# Mutating a minibinder against a Pseudomonas DUF4142 protein

The target is a DUF4142 domain-containing protein from Pseudomonas.

Target sequence: MGISGTRLTSLALGLGMSLTCAAASNTFVDEASSAGMAEIETSKLALQKSSSADVKAFANQMLTDHSAANKELAALAGKLAIKVPDDTALSRNAEKMALKVPDGASFDAAYAKHQVDAHEQTIKLFTEQSRSTAAPSEMAAFASKTLPTLKHHLDMAKKLQAQHQKIN

Starting binder: DDSSETRREIIMLPWILRLLLIILQEEIDNGGKSSEEEKKDLIELIIENRREFRRLKRKLKRNQ

Here is the predicted structure of the unmutated complex.
Amino acid sequence: MGISGTRLTSLALGLGMSLTCAAASNTFVDEASSAGMAEIETSKLALQKSSSADVKAFANQMLTDHSAANKELAALAGKLAIKVPDDTALSRNAEKMALKVPDGASFDAAYAKHQVDAHEQTIKLFTEQSRSTAAPSEMAAFASKTLPTLKHHLDMAKKLQAQHQKIN
Amino acid sequence: DDSSETRREIIMLPWILRLLLIILQEEIDNGGKSSEEEKKDLIELIIENRREFRRLKRKLKRNQ
């Protein structure tokens, strides 16, 4: 094993190192992907339950933007050998929700309030990640790039909430 | 695999539970156009999700 024998032995196929937890999970990827999947499913529910044009327009924007962001995150995680959550359990729960959740003005008001709360939490998550010096640095870059969109979504959600809080 | 999936469900279930609780609150506050059966279905869904969340938290502690 000639010239590369020692280097092949040093690499040891990276077997001991490549079996490390780096390929198993990443906390930001888990939380961000799960938040995005929850947002996608919640927006699909809104499209099913709402008759309000502004709620549907908001939900379509959330579906579009969060699907794109989750696709980008999954591609980045794949390049870095980071595990990405699947959505099987969430899809099953979404089906139960579609059957049992009432439609109408109560749904619209609840959805708008939920969207404000959800985006405030997601902005906090992405802000913390954008400031992180932990490896891999690509996750901080992704978080920094995504924050303007999330902040715009929060502004949209607050306006939607104001439109749908006229209860009495 | 098992622990990762469980951890992801623990992350996602509070988002679902918050939405369901807000919907129930709006149904109550709005004078409830929903029938008693629809309110009952929503309450049962909330209880089921809360029970599942507790189950997953216990499962995660046992596995780790």

All structures and binding effects described here are predicted, not measured.

## Glu27 to Ser

In the starting design, our first reference, binder Glu27 rests against target Pro102 and Ser106. What does serine do here?

Result: The variant ranks worse. It cannot be placed confidently on the target, so contacts offer no explanation.

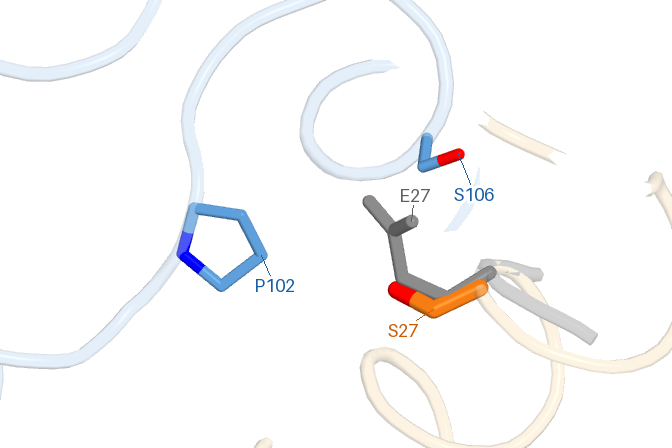
Glu27 to Ser, with the old side chain gray, the new one orange, and target Pro102 and Ser106 blue. Here and below, any dashes link polar atoms that lie close in one sampled model; the description keeps to bonds found in a majority of the models.

## Met12 to Phe

Met12, on the binder's first helix, touches target Ser34 and Leu90. How does an aromatic ring compare?

Result: Predicted binding is far stronger, and this variant becomes the reference. Phe12 keeps target Leu90 and adds Met37, Ala38, Glu41 and Asn93, probably filling the space between them more fully. Binder Arg8 also gains hydrogen bonds.

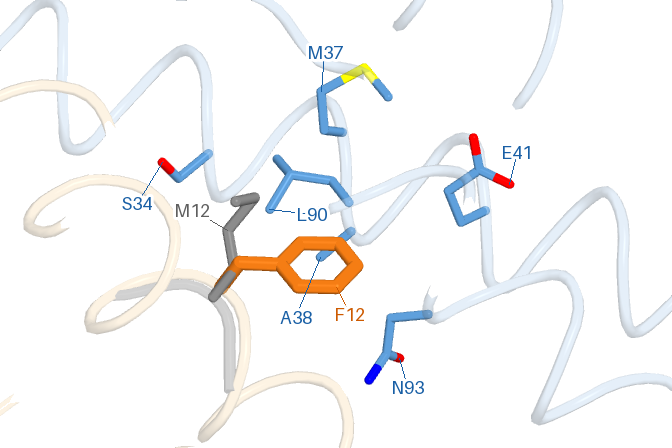
Met12 to Phe among target Met37, Ala38, Glu41, Leu90 and Asn93.

## Ile16 to Gln

Binder Ile16 lies against target Met97. What happens when it becomes polar glutamine?

Result: The ranking is about level, so Ile16 stays. Glutamine also reaches target Met97, suggesting that this contact does not require a strictly nonpolar residue.

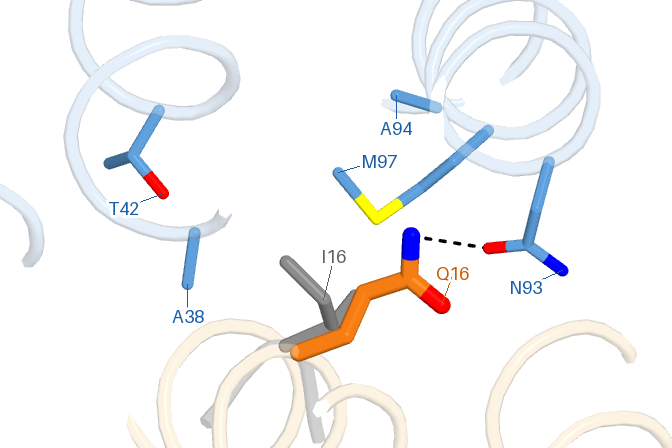
Ile16 to Gln near target Ala38, Asn93 and Met97.

## Arg18 to Gln

Binder Arg18 touches target His114 and hydrogen-bonds to Gln121. How does uncharged glutamine fare?

Result: Predicted binding hardly changes, and the reference stands. Gln18 keeps target His114 and bonds to Asp117 instead, perhaps an even trade.

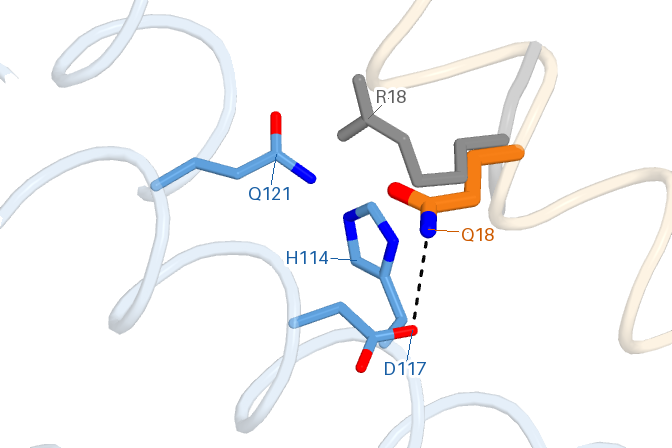
Arg18 to Gln beside target His114, Asp117 and Gln121.

## Leu19 to Gln

Binder Leu19 sits against target Thr42, Ala110 and His114. What follows from a similarly sized but polar glutamine?

Result: The variant ranks far lower. No reliable bound structure emerges, but burying an amide without hydrogen-bond partners is a plausible cost.

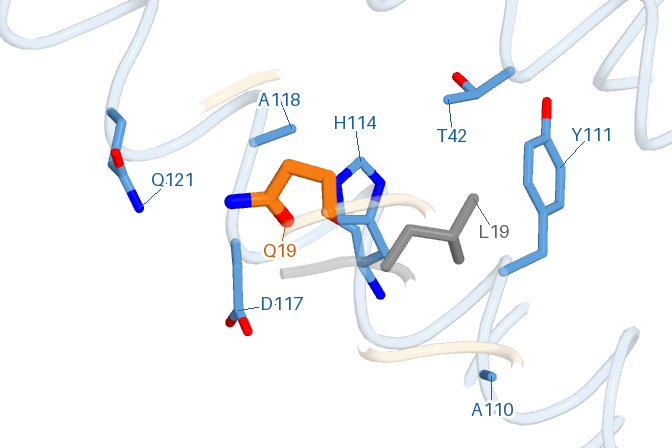
Leu19 to Gln, overlaid on the reference's pose, near target Thr42, Ala110 and His114.

## Arg18 to Tyr

Binder Arg18 still contacts target His114 and Gln121. What does tyrosine change?

Result: It ranks about the same and is not kept. Tyr18 lies against target His114 and hydrogen-bonds to Asp117. Which polar partner this position finds seems to matter little.

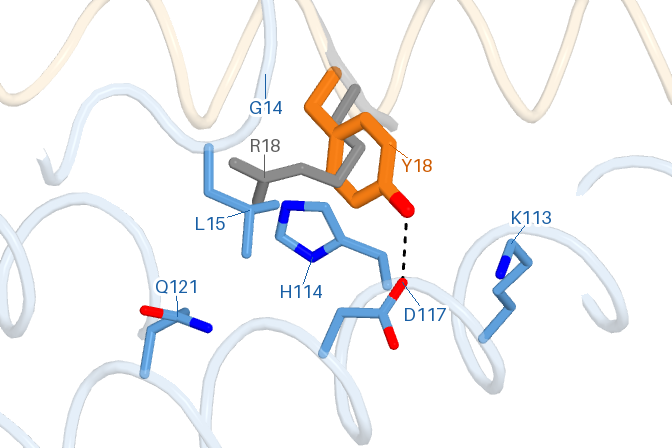
Arg18 to Tyr beside target His114, Asp117 and Gln121.

## Ile11 to Tyr and Ile23 to Thr

Binder Ile11 meets target Asp30, Glu31 and Ser34, while binder Ile23 meets target Phe107 and Ala110. What if they become tyrosine and threonine?

Result: The pair underperforms heavily in silico. Tyr11 trades target Asp30 for Ala35, and Thr23 leaves both its partners for target Pro102. Lost nonpolar packing may contribute, but neither mutation is isolated.

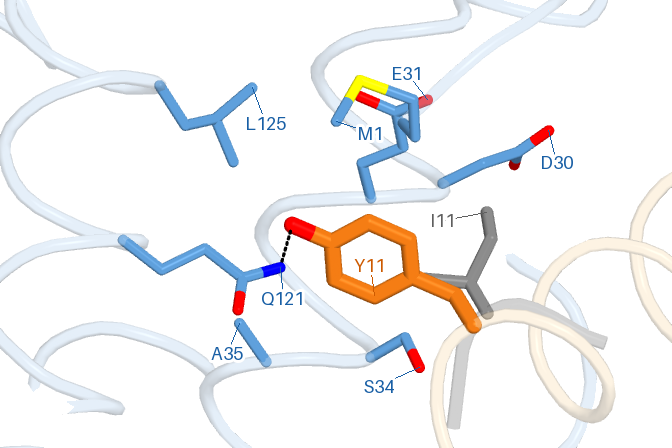
Ile11 to Tyr near target Asp30, Glu31, Ser34 and Ala35.

## Leu19 to Tyr and Leu20 to Phe

Binder Leu19 contacts target Thr42, Ala110 and His114, whereas binder Leu20 only grazes target Val101. How do tyrosine and phenylalanine compare?

Result: Predicted binding is far weaker. The binder's placement is uncertain, so crowding or a buried hydroxyl is only a guess, and either mutation could be responsible.

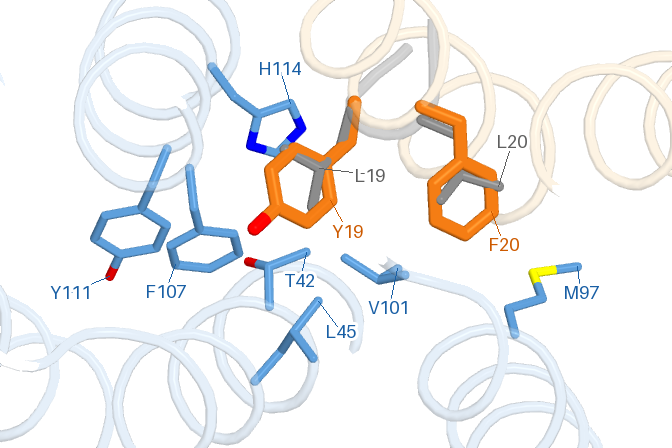
Leu19 to Tyr and Leu20 to Phe, with target Thr42, Val101 and His114.

## Glu5 to Tyr and Ile22 to Ala

Binder Glu5 brushes target Pro85 and Asp86, and binder Ile22 touches target Ala110, Lys113 and His114. What comes of tyrosine at 5 and alanine at 22?

Result: The ranking barely moves, and neither is kept. Tyr5 settles against target Pro85, while Ala22 retains only target Ala110. Both changes may be minor, or they may cancel.

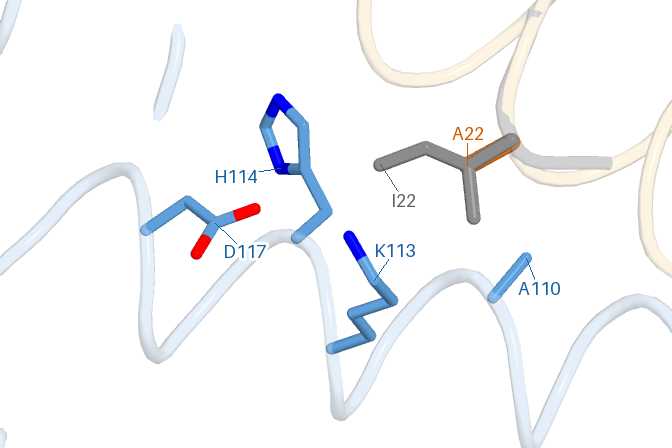
Ile22 to Ala beside target Ala110, Lys113 and His114.

## Ser4 to Asn and Arg8 to His

Binder Ser4 touches target Lys83. Binder Arg8 touches target Asp30, hydrogen-bonds to Ser33, Ser34 and Pro85, and forms a salt bridge with Asp87. How do asparagine and histidine fare?

Result: The variant ranks better and becomes the reference. Asn4 stays on target Lys83, while His8 hydrogen-bonds to target Ser34 and Asp87 and nestles against Pro85 and Leu90. The compact ring may fit more closely, though the credit cannot be divided.

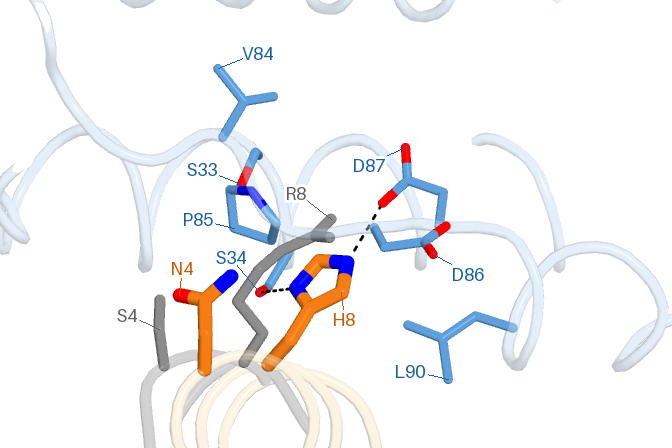
Arg8 to His and Ser4 to Asn, with target Ser34, Pro85, Asp87 and Leu90.

## Arg18 to Ala

Binder Arg18 now only skims target His114 and Gln121. What does trimming it to alanine do?

Result: It outperforms the reference in silico and replaces it. Ala18 scarcely reaches target His114, while Glu44 on the binder's second helix gains a salt bridge with target Lys100. Local contacts explain little. Since glutamine and tyrosine made no difference earlier, alanine's small size or helix preference may be what counts.

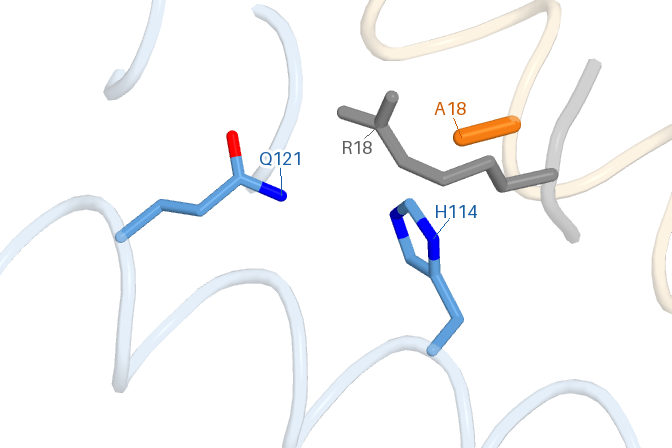
Arg18 to Ala near target His114 and Gln121.

## Ile11 to Phe

Binder Ile11 lies on target Asp30, Glu31 and Ser34. How does phenylalanine compare?

Result: The variant ranks lower. Phe11 loses target Ser34, suggesting that a large ring sits less well on this polar stretch of helix.

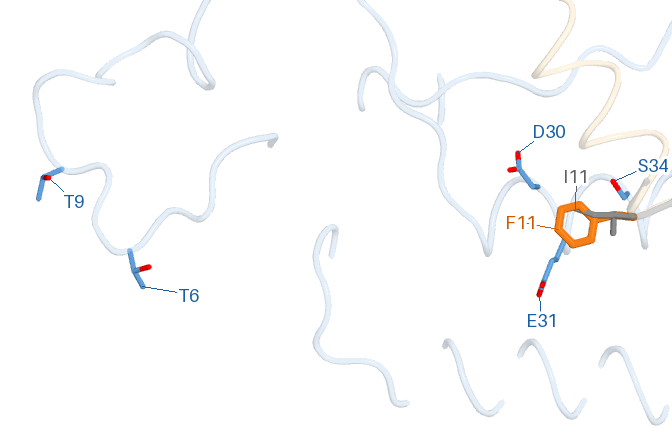
Ile11 to Phe beside target Asp30, Glu31 and Ser34.

## Glu26 to Val

Binder Glu26 contacts target Ser106 and Ala110. What happens with nonpolar valine?

Result: Predicted binding is much weaker. Val26 keeps both contacts and adds target Ala109, so local packing does not explain the drop. Valine's poorer helix preference may matter, as may lost contacts with target Lys100 and Pro102.

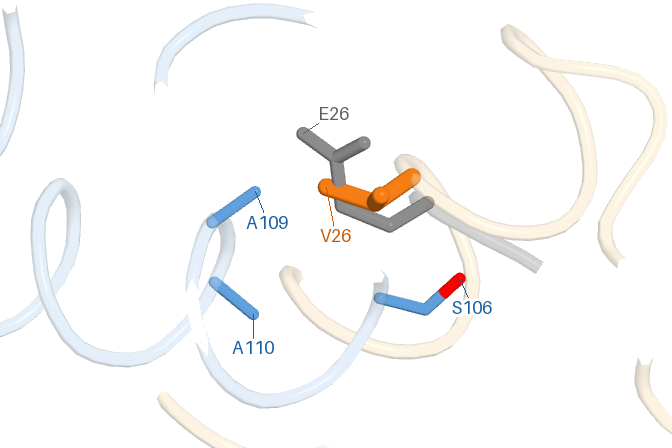
Glu26 to Val beside target Ser106, Ala109 and Ala110.

## Ile11 to Phe and Ile22 to Glu

Binder Ile11 touches target Asp30, Glu31 and Ser34, and binder Ile22 touches target Ala110, Lys113 and His114. What if phenylalanine at 11 accompanies glutamate at 22?

Result: The combination ranks worse. Glu22 forms a salt bridge with target Lys113 but leaves His114, and Phe11 again loses target Ser34. The charge pair apparently cannot offset these losses.

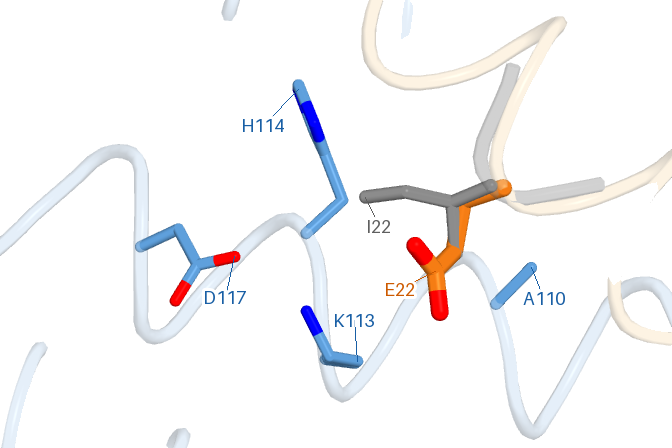
Ile22 to Glu near target Ala110, Lys113 and His114.

## His8 to Arg and Glu26 to Val

Binder His8 sits among target Ser33, Ser34, Pro85, Asp87 and Leu90, and binder Glu26 meets target Ser106 and Ala110. How do arginine and valine fare together?

Result: They rank far lower. Arg8 forms a salt bridge with target Asp87, and Val26 keeps glutamate's partners. Valine alone caused a large drop, making it the likelier cause.

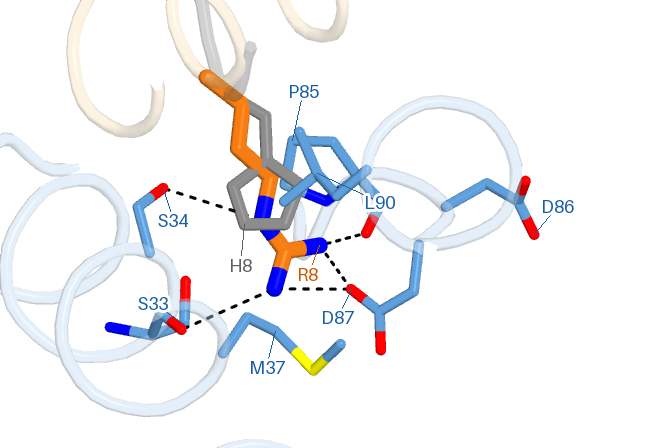
His8 to Arg among target Ser34, Pro85, Asp87 and Leu90.

## Ile22 to Glu

Binder Ile22 rests on target Ala110, Lys113 and His114. What does glutamate do by itself?

Result: It underperforms in silico. Glu22 again pairs with target Lys113 and loses His114. Alanine also lost that contact in a variant that held level, so the likelier cost is partly burying a negative charge.

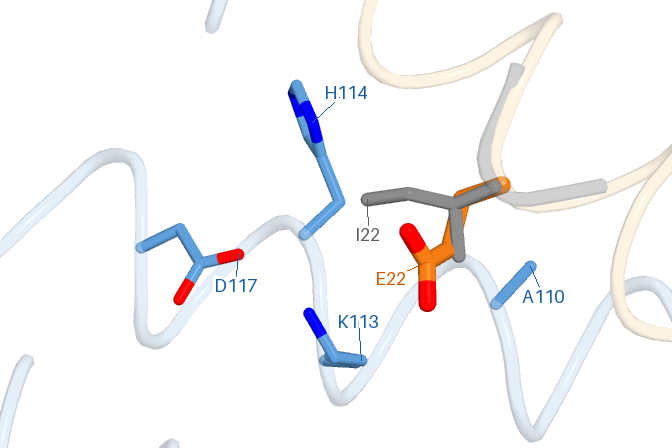
Ile22 to Glu with target Lys113, His114 and Asp117.

## Leu19 to Phe and Ile23 to Val

Binder Leu19 touches target Thr42 and His114, and binder Ile23 touches target Phe107 and Ala110. What comes of a larger phenylalanine and a smaller valine?

Result: Predicted binding is essentially unchanged, and the reference stays. Phe19 adds target Leu45, Met97, Phe107 and Tyr111, while Val23 loses target Phe107. Position 19 appears to have room for a ring, and the changes may balance.

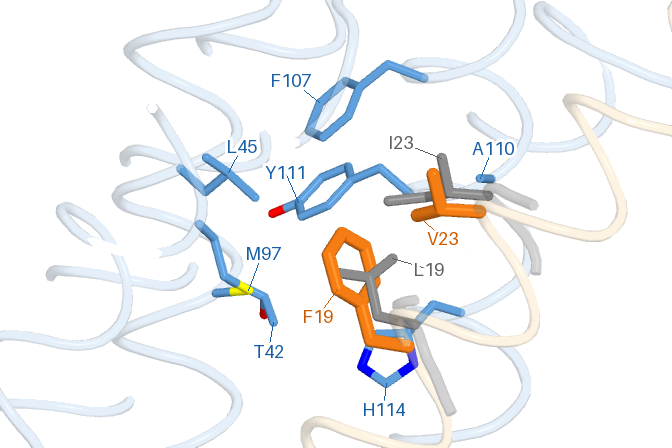
Leu19 to Phe and Ile23 to Val among target Leu45, Met97, Phe107 and Tyr111.

## His8 to Arg and Ile11 to Phe

Binder His8 contacts target Ser33, Ser34, Pro85, Asp87 and Leu90, and binder Ile11 contacts target Asp30, Glu31 and Ser34. What do arginine and phenylalanine do together?

Result: The variant ranks worse. Arg8 makes hydrogen bonds and a salt bridge but leaves target Leu90, and Phe11 loses target Ser34. Phe11 alone also ranked worse, so arginine's share is unclear.

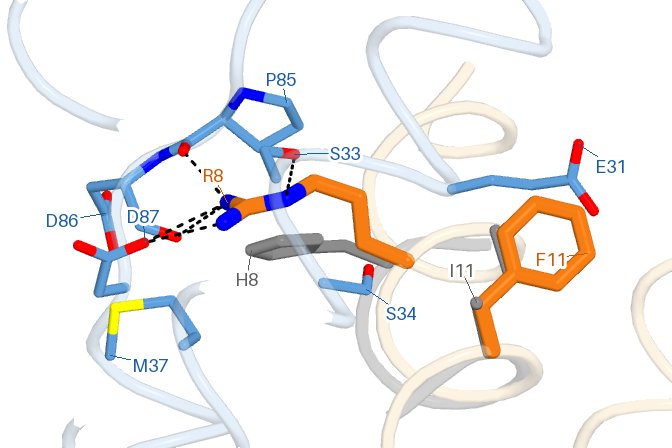
His8 to Arg and Ile11 to Phe near target Glu31, Ser34, Pro85 and Asp87.

## The resulting design

The best design carries Ser4 to Asn, Arg8 to His, Met12 to Phe and Arg18 to Ala. It ranks far better than the start, and its interface is predicted with confidence.

Final binder: DDSNETRHEIIFLPWILALLLIILQEEIDNGGKSSEEEKKDLIELIIENRREFRRLKRKLKRNQ

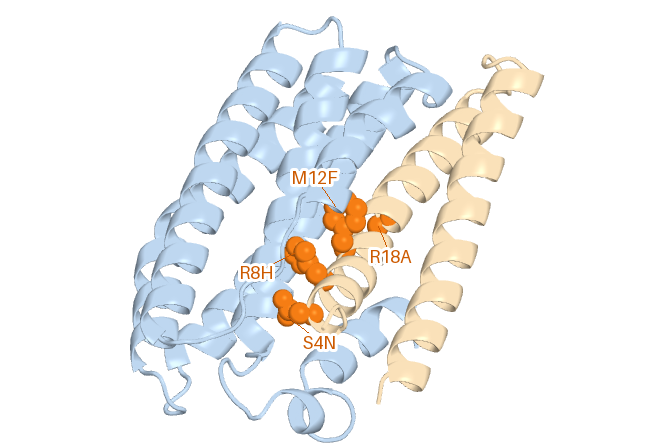
The final complex, with the target pale blue, the binder pale orange and the mutated side chains as orange spheres.

## What this target wants from a binder

The predictions favor a nonpolar stripe along the binder's first helix. Phenylalanine at 12, between target Met37, Ala38 and Leu90, gives the clearest gain. Binder Trp15, never varied, continues the stripe with Ile16, Leu19, Ile22 and Ile23. Position 16 tolerates glutamine, and phenylalanine at 19 is tolerated alongside valine at 23.

Around that stripe, they favor binder Asn4 together with His8, isoleucine at 11, a small alanine at 18, and glutamates at 26 and 27, facing target Ser106 and Pro102.

They disfavor glutamine at 19, glutamate at 22, valine at 26, serine at 27 and phenylalanine at 11, as well as the pairs Tyr11 with Thr23 and Tyr19 with Phe20. An added salt bridge or wider contact does not by itself mean stronger predicted binding.